Side-chain changes at the interface of an antibody Fv and a thioredoxin family protein

A phenylalanine on a β-strand, offering an aromatic surface in a site rich in charged residues, is the landmark of this target, a thioredoxin family protein from Prochlorococcus. The binder is an antibody Fv. All structures and binding changes described here are computational predictions, not observations.

Target sequence: MKIFIFVRQGCCLCDSLKNKLAKINLDELFPNLVELKEIDIDRVDLYKDKYKKYDYEVPVIAVEGIRSNEIIELPRISPRLKDDQLKNWFQKNINTILNK

Starting Fv: VH: QVQLVQSGAEVKKPGSSVKVSCKASGYTGDEYFDSWVRQAPGQGLEYLGYIANFLGDQNYNEKFKGRVTITADKSTSTAYMELSSLRSEDTAVYYCARADAVTSKPNSELVWGQGTMVTVSS VL: DVVMTQSPLSLPVTLGQPASISCRSSQSLLDSNGFSYLNWFQQRPGQSPRRLIYKATFRASGVPDRFSGSGSGTDFTLKISRVEAEDVGVYYCMQTSVGGTTFGQGTKLEIK

Backbone model:
């Protein structure tokens, strides 16, 4: 499983999410987690048209490798979500995909 | 140091197909875009399309939709471009180019292959 | 479809003199972040293309500071402050903001 985080520079919500992620250990929560990767939707400039749909929606979290041949967006994360709630949020949303 | 090495020159008959490969060496990233561009002799650059290997997603220039197929093999870090129903107008140098999709470096760099000459003649 | 129009198509320049190449887009390339996703490429004779400028104004890694890009929206300019012999080649603008990827026709720079 890989986790992708789509972000922009100057995005306060993106910075807040990254700070929360630095405090939690997703590897312990998800033993099959291979990587957590950040994609700056403005730095992949050669393919900006592909990411234009995220301009006003960052941060966007997506997962790959839970179901075959799919990258799946998670629901948009609340800016009010606290650090201890973030682990539960990931667990709930990833388990929902696994169990569907 | 990243290098893209393309397959060798090809001579093809009209109506046939060609498949050009583009293999990365020294590349350590797992998420990338591979683009294909061609240049007919004495002409400008023409965009064919791309594949995003981590999204399983292709995008084609509408001019070539239905004749071009772009694929990737993640295990060998190789992209492929296949052009079918070849015509003399398809005689060109075909280039691949790769960009990293992940922000591990301050700025995305675009790496180009050396080009593959495809000649379509009777 | 976005059309990219370059001018001039042929540009003879005296060594050591400035050069300027124009690129016009049929649609605005301006993004919500205030940038225009307009690239400039150089293709030296017999070589693969090389990116000079990205996001209209930023120099790519390893590009000499005599190259500069300007413009926003629909009108863009590549400038070379002092043309050197190694600058001979064809220059292309390319957009990635709207409807995929589109190249201009190219501008051939020659030393006269």
């Amino acid at each position: 499983m890989k986790i992708f985080i789509f972000v922009r520079q100057g995005c306060c919500l993106c910075d807040s999410l990254k700070n929360k992620l630095a405090k939690i250990n997703l590897d312990e929560l998800f033993p099959n987690l291979v990587e957590l990767k950040e994609i700056d939707i403005d730095r992949v400039d050669l393919y900006k048209d592909k990411y234009k749909k995220y301009d006003y929606e960052v941060p966007v979290i997506a997962v790959e490798g839970i179901r075959s041949n799919e990258i799946i967006e998670l629901p948009r994360i609340s800016p009010r979500l606290k650090d201890d709630q973030l682990k539960n949020w990931f667990q709930k949303n990833i388990n929902t995909i696994l169990n569907k | 140091q990243v290098q893209l090495v393309q397959s060798g020159a090809e001579v093809k008959k009209p109506g046939s197909s060609v498949k050009v490969s583009c293999k990365a060496s020294g590349y350590t990233g797992d998420e990338y875009f591979d683009s294909w561009v061609r240049q007919a002799p004495g002409q400008g650059l023409e965009y064919l399309g791309y594949i995003a290997n981590f999204l399983g997603d292709q995008n084609y220039n509408e001019k070539f939709k239905g004749r071009v197929t772009i694929t990737a093999d993640k295990s060998t870090s190789t992209a492929y471009m296949e052009l079918s129903s070849l015509r003399s107008e398809d005689t060109a140098v075909y280039y691949c180019a790769r960009a990293d999709a992940v922000t591990s470096k301050p700025n995305s760099e675009l790496v180009w292959g050396q080009g593959t000459m495809v000649t379509v003649s009777s | 479809d976005v059309v990219m129009t370059q001018s001039p198509l042929s540009l003879p320049v005296t060594l050591g003199q400035p050069a300027s190449i124009s690129c016009r887009s049929s649609q605005s390339l301006l993004d919500s972040n205030g940038f225009s996703y307009l690239n400039w490429f150089q293709q030296r004779p017999g070589q693969s293309p090389r990116r000079l400028i990205y996001k209209a104004t930023f120099r790519a890694s390893g590009v000499p500071d005599r190259f500069s890009g300007s413009g926003s929206g629909t009108d863009f300019t590549l400038k070379i402050s002092r043309v050197e012999a190694e600058d001979v080649g064809v220059y292309y603008c390319m957009q990635t903001s709207v409807g995929g990827t589109t190249f201009g026709q190219g501008t051939k720079l020659e030393i006269k």

The prefixes H: and L: mark the antibody's heavy and light chains, and residues without a prefix belong to the target. Numbering runs sequentially along each chain rather than following an antibody scheme. Each mutant is made from, and compared with, the parent sequence, meaning the best design so far.

Mutant 1. H:Phe33Val/H:Ala101Ile shrinks a CDR-H1 ring that rests against Tyr47 and Tyr51, and enlarges a CDR-H3 alanine that grazes Ile39 and Val44. The mutant is predicted to bind more weakly. It cannot be placed reliably on the target, so its contacts are unknown. Lost aromatic packing and crowding by the isoleucine are both possible causes.

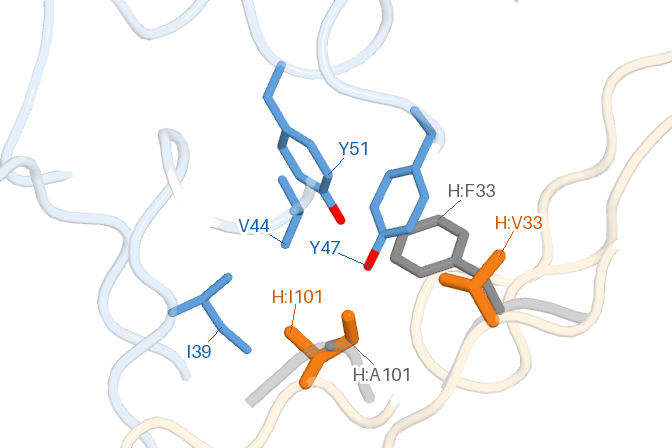
H:Phe33Val and H:Ala101Ile, with old side chains in gray, new ones in orange and target residues Ile39, Val44, Tyr47 and Tyr51 in blue. Dashes in these pictures mark polar contacts in a single prediction; some don't hold up in repeat predictions, and the text doesn't count them.

Mutant 2. H:Phe33Asn/L:Ser97Arg replaces the same ring, along with a CDR-L3 serine whose backbone hydrogen-bonds to Lys52. This pair comes out far behind in the prediction, again without a trustworthy binding geometry. A small amide may be a poor substitute for a ring between tyrosines, or arginine may be unwelcome near a lysine.

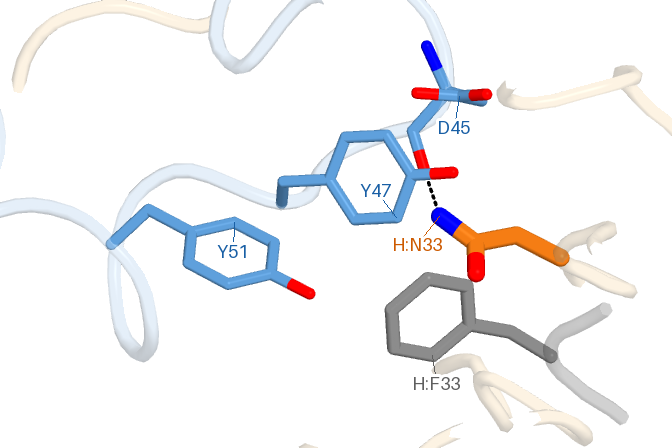
H:Phe33Asn with Asp45, Tyr47 and Tyr51.

Mutant 3. H:Asp57Thr/H:Asp100Ser/H:Asn107Tyr alters a CDR-H2 aspartate paired with Lys50 and two CDR-H3 residues that brush Val44 and Arg43, respectively. Predicted to bind more tightly, it becomes the parent sequence. The Fv shifts, and H:Thr57 only skims Asp49. The backbone of H:Ser100 hydrogen-bonds to Arg43, while H:Tyr107 lies against Arg43 and bonds to the Asp42 backbone. H:Phe33 trades its tyrosines for Leu46, and H:Glu31 and H:Ala101 settle onto Ile39. Shedding two negative charges near an aspartate-rich loop may help, but the three changes are not separated here.

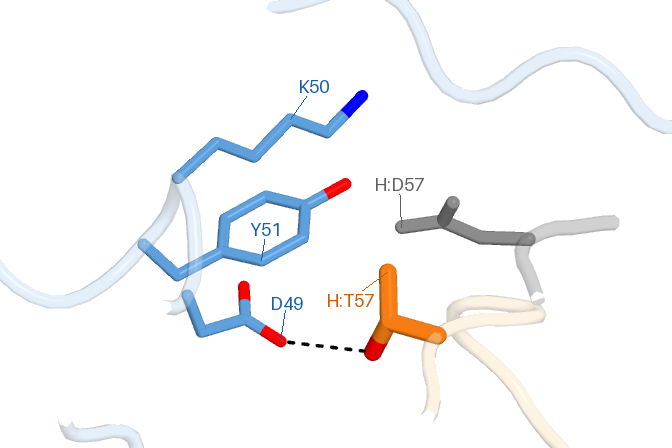
H:Asp57Thr with Asp49, Lys50 and Tyr51.

Mutant 4. H:Phe54Ala/L:Tyr37Arg replaces a CDR-H2 ring seated on Phe4 and Ile39, and a CDR-L1 tyrosine that touches and hydrogen-bonds to Asp42. The result is predicted to bind much more weakly. In a shifted complex, H:Ala54 makes only glancing contact with Glu64 and Ile71. L:Arg37 forms a salt bridge with Asp42, while L:Asn33 loses its bond to that residue. The new charge pair probably cannot repay the loss of hydrophobic packing.

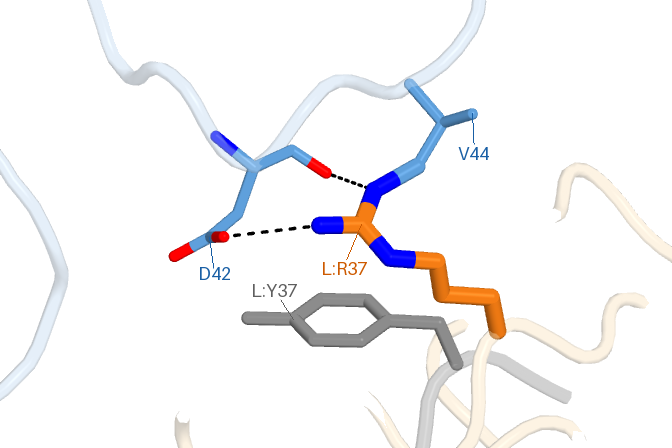
L:Tyr37Arg with Asp42 and Val44.

Mutant 5. H:Asn59Leu/H:Pro106Leu changes two residues in faint contact with Lys48 and Arg43, respectively. In the prediction it comes out behind. H:Leu59 now lies against Tyr47 and Lys48, H:Leu106 still hardly reaches Arg43, and H:Asp30 switches its salt bridge from Lys37 to Lys2. These contacts do not explain the decline, although losing proline could loosen CDR-H3.

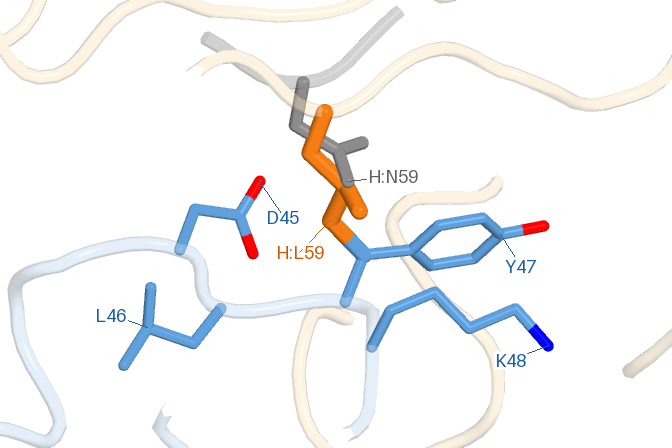
H:Asn59Leu with Asp45, Leu46, Tyr47 and Lys48.

Mutant 6. H:Leu55Asp/L:Phe35Tyr puts an acid where a CDR-H2 leucine meets Tyr51, and adds a hydroxyl to a CDR-L1 ring resting on Gln9. The mutant comes out ahead in the prediction, and both changes are carried forward. H:Asp55 forms a salt bridge with Lys50, hydrogen-bonds to Tyr51 and touches Ile71, while H:Thr57 gains a bond to Lys50. Because L:Tyr35 scarcely reaches Gln9, the new polar network is the likelier source of the gain.

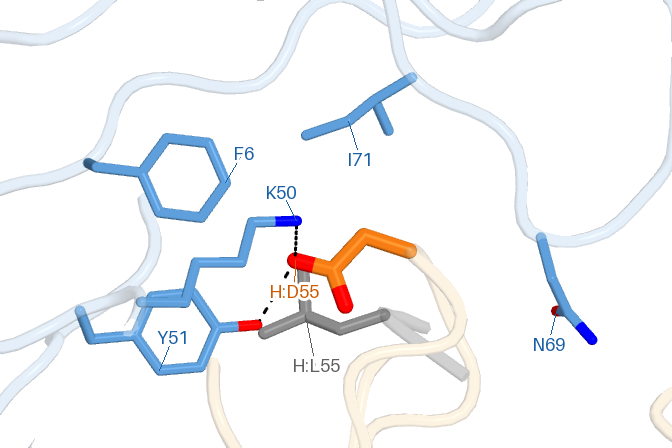
H:Leu55Asp with Phe6, Lys50, Tyr51, Asn69 and Ile71.

Mutant 7. H:Gly29Ala/H:Tyr50Arg/H:Phe54Trp changes a CDR-H1 glycine at the fringe of Lys2 and Lys37, a CDR-H2 tyrosine, and the ring on Phe4 and Ile39. The tyrosine covers Val44, Leu46 and Tyr47 and bonds to the Leu46 backbone. This combination is predicted to bind more weakly. H:Ala29 stays peripheral, H:Arg50 touches Leu46 and pairs with Asp45, and H:Trp54 meets Phe4 and Val44 and bonds to Tyr51. Reduced packing at H:50 may be costly, as may the bulkier indole, which misses Ile39 while neighboring H:Asp55 leaves Ile71.

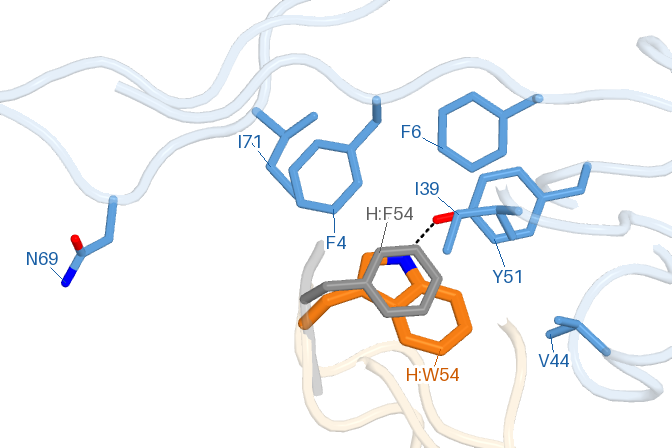
H:Phe54Trp with Phe4, Phe6, Ile39, Val44, Tyr51 and Ile71.

Mutant 8. H:Phe54Arg/H:Asn59Gly/H:Ala101Arg replaces the ring on Phe4 and Ile39, an asparagine now against Leu46, and an alanine that touches Ile39 and shares a backbone hydrogen bond with Asp40. The prediction puts it far behind the parent sequence, and no dependable complex emerges. Two long, charged side chains plausibly fit badly around hydrophobic Ile39, though the glycine may also contribute.

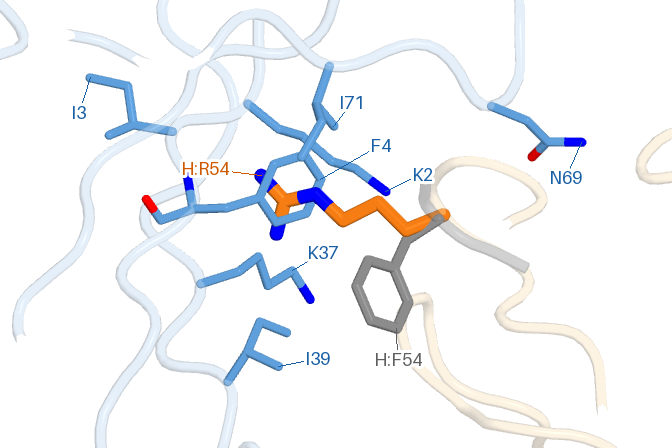
H:Phe54Arg laid onto the parent's pose, with Lys2, Phe4, Lys37, Ile39 and Ile71.

Mutant 9. H:Tyr50Ile/H:Phe54Trp again changes the tyrosine spanning Val44, Leu46 and Tyr47, together with the ring on Phe4 and Ile39. It is predicted to bind more weakly. H:Ile50 keeps only Leu46, H:Trp54 keeps only Phe4, and H:Asp55 again loses Ile71. Thinner packing is a likely cause, but as in mutant 7, either position could be responsible.

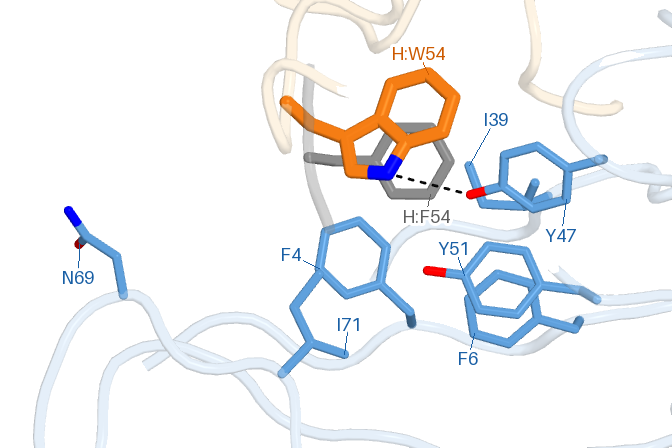
H:Phe54Trp with Phe4, Phe6, Ile39, Tyr47, Tyr51 and Ile71.

Mutant 10. H:Asp55Leu restores the starting leucine in place of the aspartate that engages Lys50, Tyr51 and Ile71. This single change comes out behind in the prediction. Leucine merely leans on Tyr51, and the bond from H:Thr57 to Lys50 disappears. The comparison isolates H:Asp55 as beneficial, probably because a carboxylate can accept polar interactions that a hydrocarbon cannot.

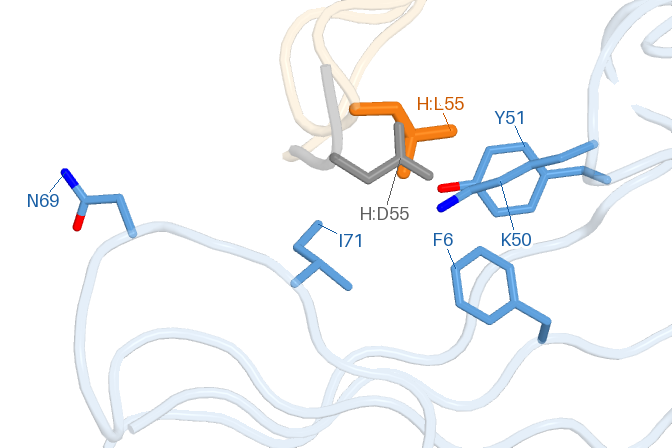
H:Asp55Leu with Phe6, Lys50, Tyr51, Asn69 and Ile71.

Mutant 11. H:Tyr107Asn reverts the tyrosine that lies on Arg43 and bonds to the Asp42 backbone. The mutant is predicted to bind more tightly and takes over as the parent sequence. H:Asn107 hydrogen-bonds to Arg43, H:Phe33 regains Leu46, and H:Asn59 bonds to Asp49, although H:Tyr50 loses its packing against Tyr47. A compact amide seems to suit Arg43 better than a ring does. The gain in mutant 3 therefore probably comes from one or both of its aspartate replacements.

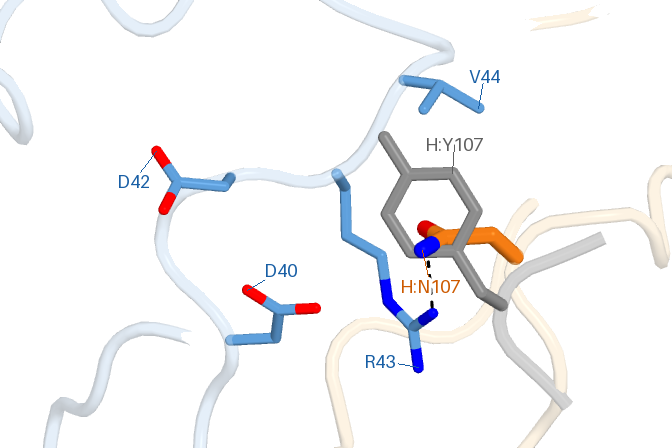
H:Tyr107Asn with Asp40, Asp42, Arg43 and Val44.

Mutant 12. L:Tyr35Phe removes the hydroxyl from a ring that now has no persistent contact with the target. The two designs come out about level in the prediction, and tyrosine stays. Phenylalanine finds no lasting partner either, consistent with H:Asp55 supplying the gain in mutant 6.

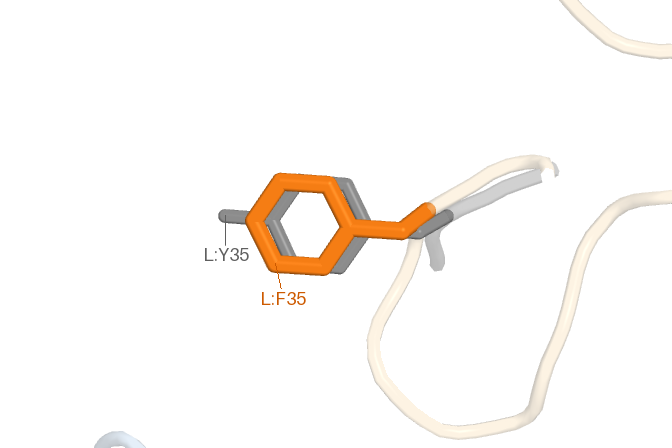
L:Tyr35Phe, with no target residue close enough to be drawn.

Mutant 13. H:Phe54Leu/L:Gly100Pro changes the ring now nestled among Phe4, Phe6 and Ile39, and a CDR-L3 glycine that grazes Tyr47. The pair is predicted to bind much more weakly. H:Leu54 reaches Phe4 and Ile71, and L:Pro100 makes no sustained contact. The Fv shifts, with both H:Phe33 and H:Tyr50 leaving Leu46. Leucine may fill the aromatic patch poorly, proline may distort its loop, or both.

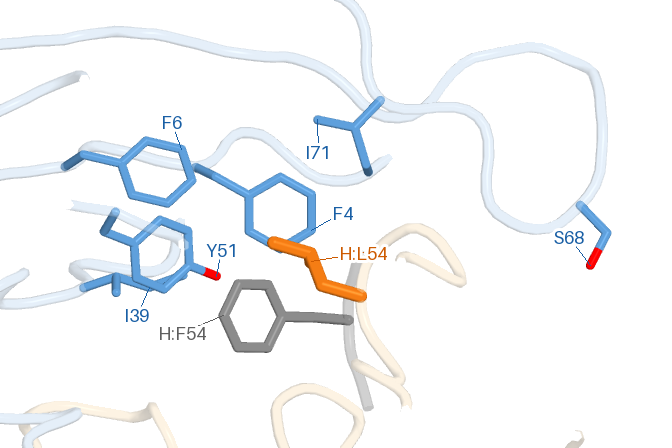
H:Phe54Leu with Phe4, Phe6, Ile39, Tyr51, Ser68 and Ile71.

Mutant 14. H:Gly56Gln adds a side chain to a CDR-H2 glycine whose backbone hydrogen-bonds to that of Asn69. In the prediction, the mutant falls behind. Glutamine finds no stable partner, the backbone bond is gone, and the shifted Fv gives up contacts with Ile39 and Leu46. Glycine probably allows a close approach or a backbone turn that glutamine disfavors.

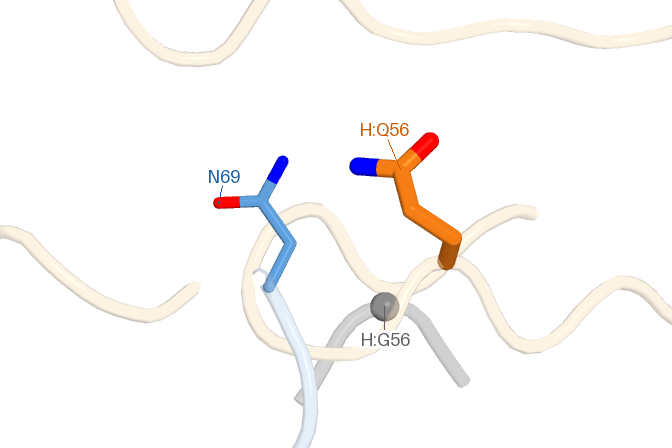
H:Gly56Gln with Asn69.

Mutant 15. L:Gly100Gln makes the same substitution at the glycine beside Tyr47. It is predicted to bind about as tightly as the parent sequence, which is retained. Glutamine does not durably engage the target, and Arg43 gains a contact with H:Phe33 while losing its bond to H:Val102. This tolerance hints that H:Phe54Leu is the costly change in mutant 13, although proline restricts a backbone far more than glutamine does.

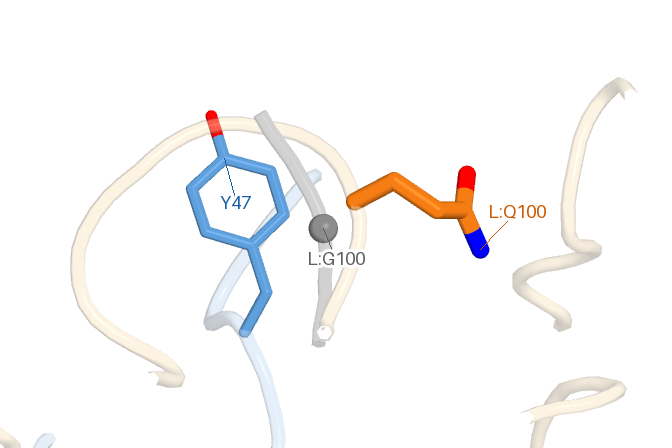
L:Gly100Gln with Tyr47.

The best design overall is mutant 11, which differs from the start by H:Leu55Asp/H:Asp57Thr/H:Asp100Ser/L:Phe35Tyr. It is predicted to bind much more tightly than the starting Fv, and its interface is modelled with confidence.

Final Fv: VH: QVQLVQSGAEVKKPGSSVKVSCKASGYTGDEYFDSWVRQAPGQGLEYLGYIANFDGTQNYNEKFKGRVTITADKSTSTAYMELSSLRSEDTAVYYCARASAVTSKPNSELVWGQGTMVTVSS VL: DVVMTQSPLSLPVTLGQPASISCRSSQSLLDSNGYSYLNWFQQRPGQSPRRLIYKATFRASGVPDRFSGSGSGTDFTLKISRVEAEDVGVYYCMQTSVGGTTFGQGTKLEIK

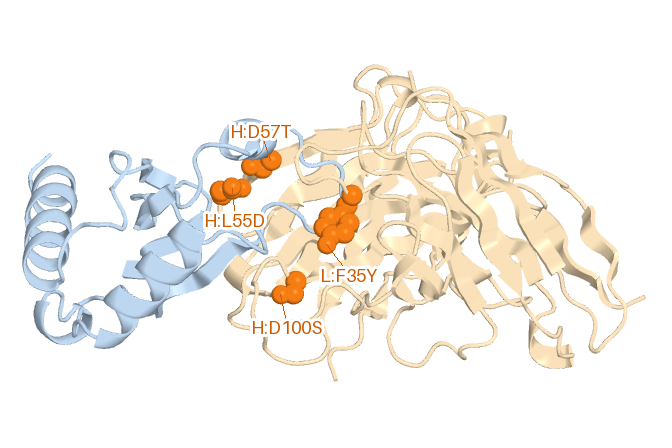
The whole final complex, with the target in pale blue, the binder in pale orange and the side chains that differ from the start as orange spheres.

Against this target, the predictions favor aromatic packing bordered by compact polar residues. H:Phe54 covers Phe4, Phe6 and Ile39, small H:Ala101 fits against Ile39, and H:Phe33 and H:Tyr50 meet Leu46. Every mutant that alters one of these four falls behind, though none alters one alone. The light chain adds charge pairs that no mutant changes directly: L:Asp31 with Arg8 and Lys48, and L:Arg51 with Asp45.

Single changes give the firmest guidance. The predictions prefer aspartate at H:55 to hydrogen-bond with Tyr51, glycine at H:56 to meet the Asn69 backbone, and asparagine at H:107 to engage Arg43. Small neutral hydroxyl residues at H:57 and H:100 are supported only jointly, while L:35 accepts phenylalanine or tyrosine and L:100 accepts glycine or glutamine. The predictions discourage replacing the central aromatic rings, placing bulk or positive charge against Ile39, and giving up close packing in exchange for a salt bridge.